# Designing a minibinder against a putative ArsR-family regulator

The target was a putative ArsR-family transcriptional regulator from Rothia.

Target sequence: MENGSAHKDWEHEFGASVAIFSALAHPLRLAIAHHLVERPHSVSELHSCLGISQPLASHHLRILREAHVVEGSSRAGPPYTA

Starting binder: MIKLSPKAKFAYNPEGVKLLKKEIKKVKKKKDKKVKKILKKPLKAMKKFIKAYKKTKSDKDIVNKFEKIAKEIEKVLKQ

Here is the predicted structure of the unmutated complex.
């Protein structure tokens, strides 16, 4: 009865990997991740660097965030303060 | 600011690759249908990932590692 435990550990560890690979299996999302390897970027920087609209960049960033590939605010520009 | 999470470095993490190789060995040995089913989705994702990575002029070493694993999974799934 040795396979049950190994199966559970494998599924847990690999499930997180699969989510990351699936989120990165798109040219724009991989390009976003590639920019972020170098340093953090704002949404404005990302859509400009990629030559795509901000709504399209935000769409792909949402997918990346849901898969836990990226973190941080998707807001453009700094927050307003009094 | 948006940054790459620590988990995303997992795409370059040998632990994920090691676990995948371990499960490939189990499939080769047992022909376990459940393991084959679990391997189909990662294979499809890895193929798309490799294709996208090549287009962005990314690290060749990462491409080579995932191409080897993808070929090994394909052999297992053909059995």
């Amino acid at each position: 009865m040795e396979n049950g435990s190994a199966h559970k550990d494998w599924e847990h560890e690999f499930g997180a990997s699969v989510a990351i690979f699936s989120a990165l299996a798109h040219p724009l999302r991989l390009a976003i991740a590639h920019h972020l390897v170098e340093r953090p970027h704002s949404v404005s920087e990302l859509h400009s660097c990629l030559g795509i609209s901000q709504p399209l960049a935000s769409h792909h960033l949402r997918i990346l965030r849901e898969a836990h590939v990226v973190e941080g605010s998707s807001r453009a520009g700094p927050p307003y303060t009094a | 600011m948006i940054k790459l999470s620590p988990k995303a470095k997992f795409a370059y993490n040998p632990e994920g690759v090691k676990l995948l190789k371990k499960e490939i060995k189990k499939v080769k040995k047992k022909k376990d249908k459940k393991v084959k089913k679990i391997l189909k989705k990662p294979l499809k994702a890895m193929k798309k990932f490799i294709k996208a990575y090549k287009k962005t002029k990314s690290d060749k070493d990462i491409v080579n590692k995932f191409e080897k694993i993808a070929k090994e999974i394909e052999k297992v799934l053909k059995q």

All structures and outcomes here were computed, and none was confirmed by experiment.

## The binder's N-terminal loop and first helix

Once S5->T/K7->R was introduced, predicted binding was neither tighter nor weaker. Binder T5 kept serine's hydrogen bonds to the backbone of target H68 and V69 and added packing there, while binder R7 reached target A16 and I20. The starting design remained the reference, the best design so far and the basis for each step.

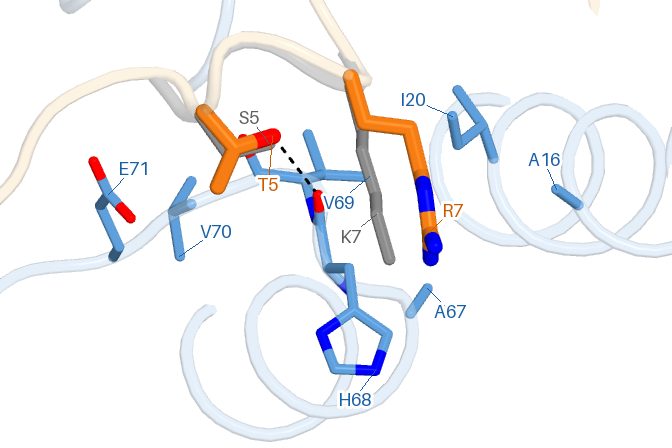
S5->T/K7->R near target I20 and H68 to E71, with old side chains gray, new ones orange and target residues blue. Each close-up shows one of several predicted models, with close polar atoms joined by dashes; only those that persist from model to model count as bonds in the text.

## Around target W10 and F14

The K34->L/I38->F variant was predicted to bind less tightly and was dropped. Binder K34 and I38 had rested against target H7 and W10, respectively. The variant could not be placed reliably, so a poor fit for the bulky phenylalanine was only one possibility.

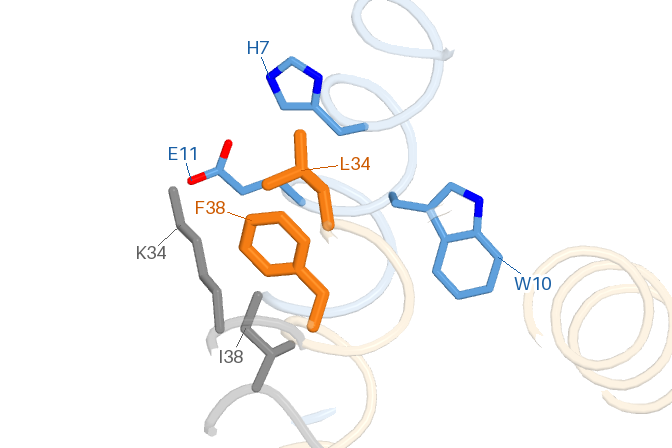
K34->L/I38->F beside target H7, W10 and E11.

L39->M/S58->A counted as neutral for predicted binding. Binder M39 reached target F14, which leucine had not consistently touched, but binder F66 lost target F21, and position 58 lost a glancing contact with target H34. Gains and losses may have cancelled, and the reference stayed.

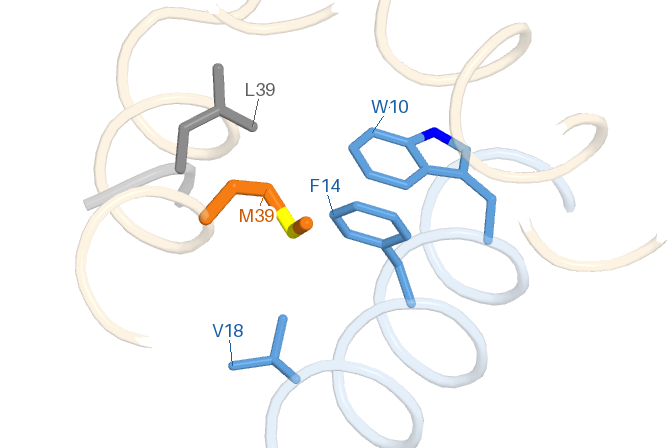
L39->M near target W10, F14 and V18.

With E23->S/K26->N, modelled affinity hardly moved, and neither substitution was kept. Binder position 23 exchanged target W10 for F14, while position 26 had no persistent contact before or after. The glutamate appeared dispensable.

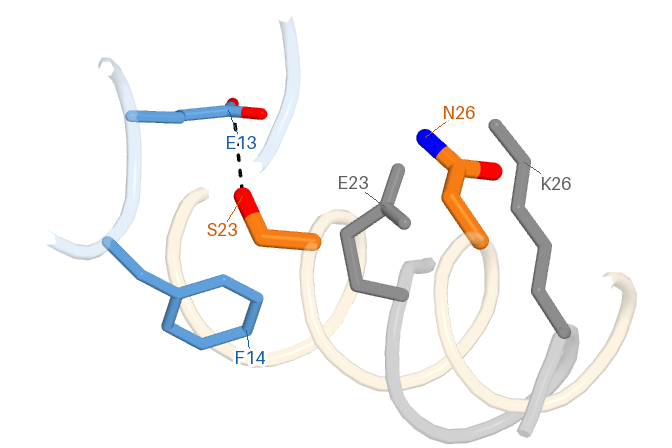
E23->S/K26->N near target E13 and F14.

The A8->G/E23->K variant was expected to bind about as tightly as the reference, which stood. Removing the binder's A8 methyl group loosened its contact with target V69. Binder K23 moved from target W10 to E13, an opposite charge, but formed no salt bridge.

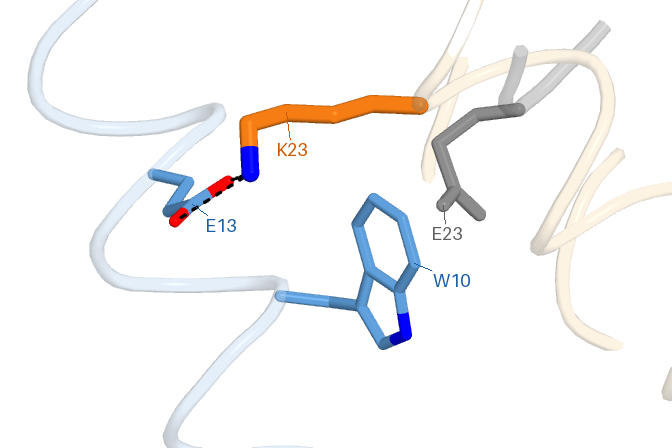
E23->K beside target W10 and E13.

## The binder's N-terminal loop and second helix

L4->G/K26->R was a loss for predicted binding and was discarded. Binder L4 had lain against target A33, L36 and V37, whereas K26 had no steady partner. The variant's placement was uncertain, but glycine seemed the likelier cause, since it removes a hydrophobic side chain and makes the backbone more flexible.

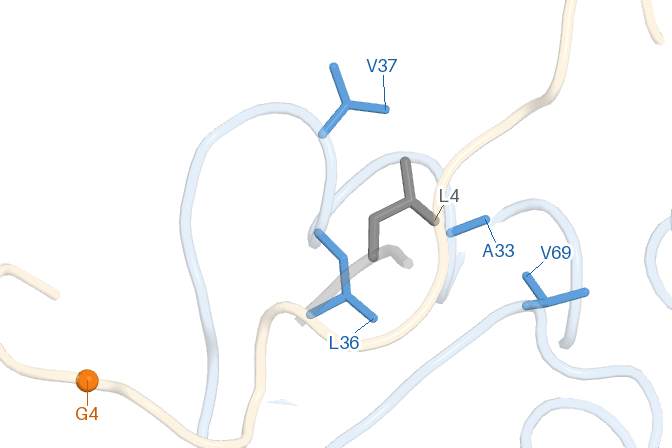
L4->G against target A33, L36, V37 and V69.

Introducing L19->V/E23->D left predicted binding about the same, so the reference held. The shorter binder V19 lost a faint contact with target W10, which binder K26 now touched. Binder D23 met target F14 and sat near the like-charged E13, with no evident net cost.

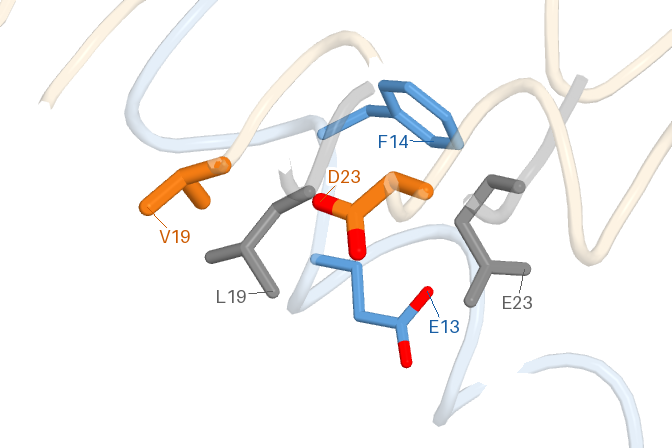
L19->V/E23->D near target E13 and F14.

## Around target L24 and L30

The F49->W/T56->Y variant roughly matched the reference in computed affinity and was not retained. Binder W49 kept target L24 and traded L30 for F21. Binder Y56 lay against target A31 and H34, where threonine had only grazed P27 and L30. Larger rings apparently redistributed the packing without improving it.

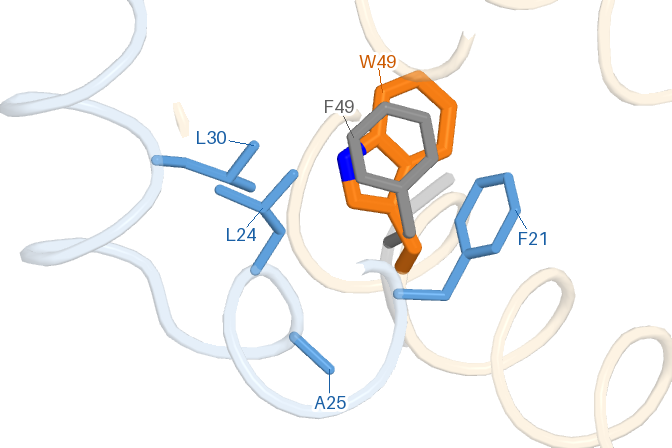
F49->W among target F21, L24, A25 and L30.

## Beside target P40 and E71

K3->R/P6->K was neutral in the prediction and was set aside. Binder R3 preserved the packing on target P40 and the backbone hydrogen bond with E71, a bond that needs no particular side chain. Binder position 6 only brushed target E71 in either form.

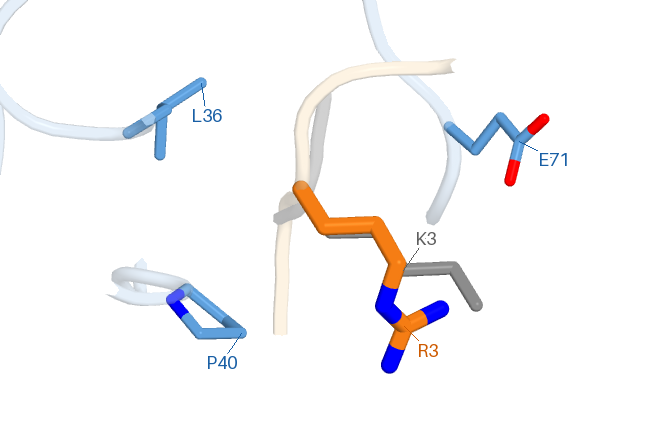
K3->R near target L36, P40 and E71.

After M1->P/K3->R, the binder was modelled as neither tighter nor weaker, leaving the reference in place. Binder P1 kept target P40, gave up methionine's contacts with H41 and S42, and gained a backbone hydrogen bond with S73. Binder R3 added packing on target E71. The chain's tip seemed to accommodate either arrangement.

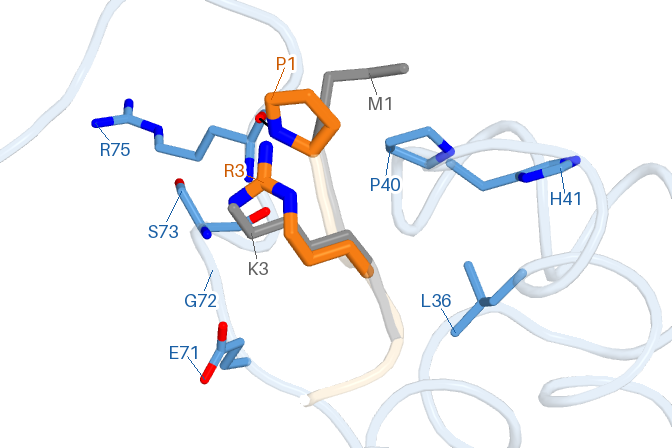
M1->P/K3->R near target P40, H41, E71 and S73.

## The binder's third helix and N-terminal loop

The K48->E/Y53->M variant was predicted to bind much like the reference and was not adopted. Binder E48 largely withdrew from target A25, while binder M53 covered target L30 as tyrosine had. That hydrophobic contact did not seem to require a ring.

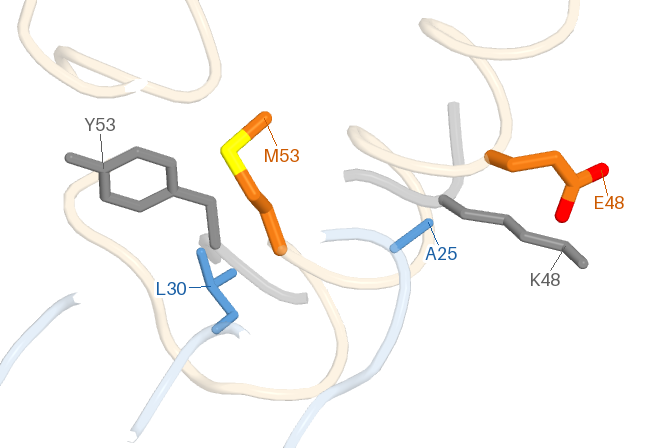
K48->E/Y53->M beside target A25 and L30.

K3->E/I38->V also came out neutral for predicted binding, and the reference stayed. Binder E3 kept its backbone hydrogen bond with target E71 despite their like charges, again suggesting that the main chain mattered most there. The smaller binder V38 still touched target W10 and added E11.

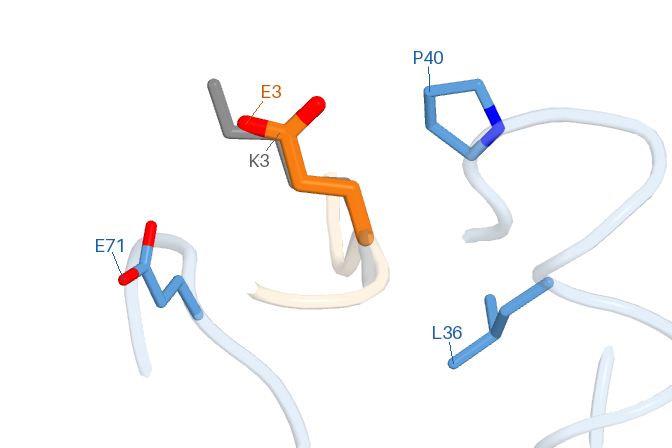
K3->E near target L36, P40 and E71.

Once S5->I/E23->I was introduced, predicted binding weakened, and the pair was rejected. No dependable pose emerged. Isoleucine lacks the hydroxyl through which binder S5 could bond to the backbone of target H68 and V69. Binder E23, beside target W10, had tolerated several polar replacements, so suspicion fell on position 5, though neither substitution was tested alone.

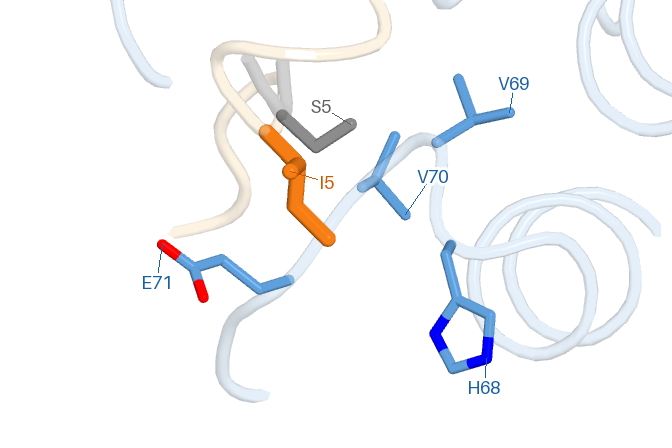
S5->I beside target H68, V69, V70 and E71.

The I2->A/A8->V variant had lower predicted affinity than the reference and was abandoned. Binder I2 had nestled among target L36, V43, L61 and V70, a hydrophobic pocket that alanine would probably underfill. Valine at binder position 8 might also have crowded target V69. Without a trustworthy pose, both explanations remained tentative.

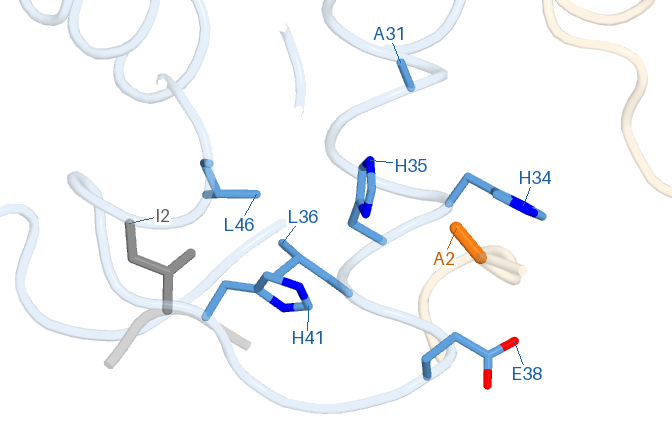
I2->A with target H34, H35, L36 and H41 drawn.

## Along target F14, V18 and F21

P42->V/M46->L was a large win for predicted binding, and this variant became the reference. Binder V42 touched target F14 and V18 as proline had, while L46 reached target F21, which methionine had not reliably contacted. Binder I24 also gained target F14, and binder A45 shifted from target F21 to V18. Replacing proline restores a backbone NH and may have steadied the helix, letting the hydrophobic face seat better. The two contributions could not be separated.

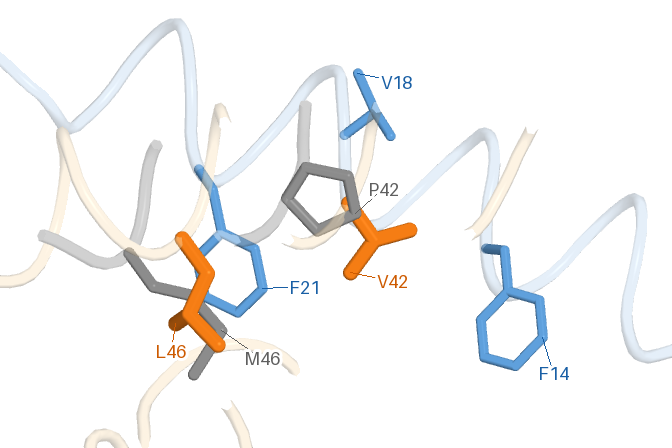
P42->V/M46->L against target F14, V18 and F21.

## Around target V37 and V69

With S5->T/Y12->M added to that reference, the binder was predicted to bind far more tightly, and both substitutions were kept. Binder Y12 had touched target L24 and V37; the flexible M12 kept both and added L30, A33 and H34. Binder T5 retained serine's hydrogen bonds, added one to the backbone of target V69, and packed along H68 to E71. Threonine had brought no net gain alongside K7->R, which pointed toward methionine, but the background differed and neither substitution was isolated.

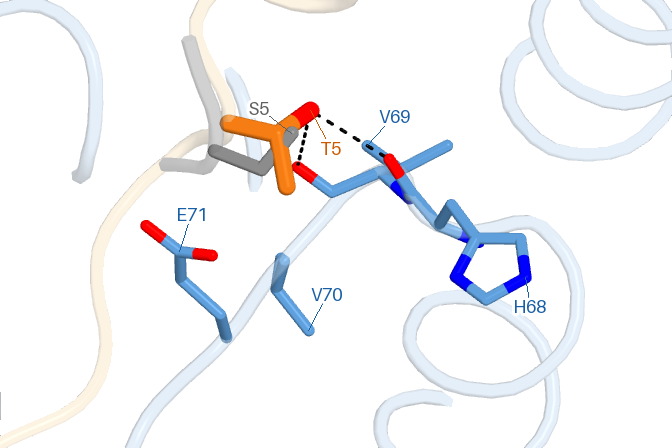
S5->T against target H68, V69, V70 and E71.

## What the target wants from a binder

The best design carried S5->T/Y12->M/P42->V/M46->L. Its modelled interface was confident, and its predicted binding was far better than that of the start.

Final binder: MIKLTPKAKFAMNPEGVKLLKKEIKKVKKKKDKKVKKILKKVLKALKKFIKAYKKTKSDKDIVNKFEKIAKEIEKVLKQ

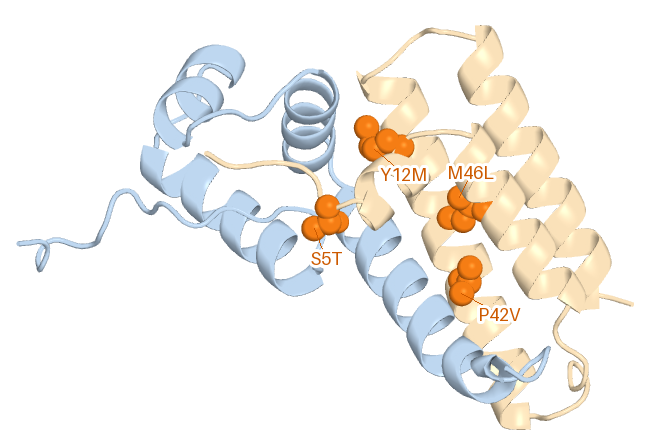
The final complex, with the target pale blue, the binder pale orange and the substituted side chains as orange spheres.

The predictions favored an N-terminal binder loop held by backbone hydrogen bonds to target H41, V69 and E71. Within it, they favored substantial hydrophobic side chains at binder positions 2 and 4 and a small hydroxyl-bearing residue at 5. On the helices, the preferred combination was a small residue at binder position 8, flexible methionine at 12 across target L24 to V37, and aliphatic V42 and L46 against target F14, V18 and F21. Binder positions 49 and 53 supplied further hydrophobic cover around target L24 and L30.

Charge changes at binder positions 3, 23 and 48, and larger rings at 49 and 56, brought no predicted benefit. The changes to avoid were shrinking binder I2 or L4, removing the hydroxyl at 5, and perhaps enlarging 8 or 38, although each caution rested on a paired substitution.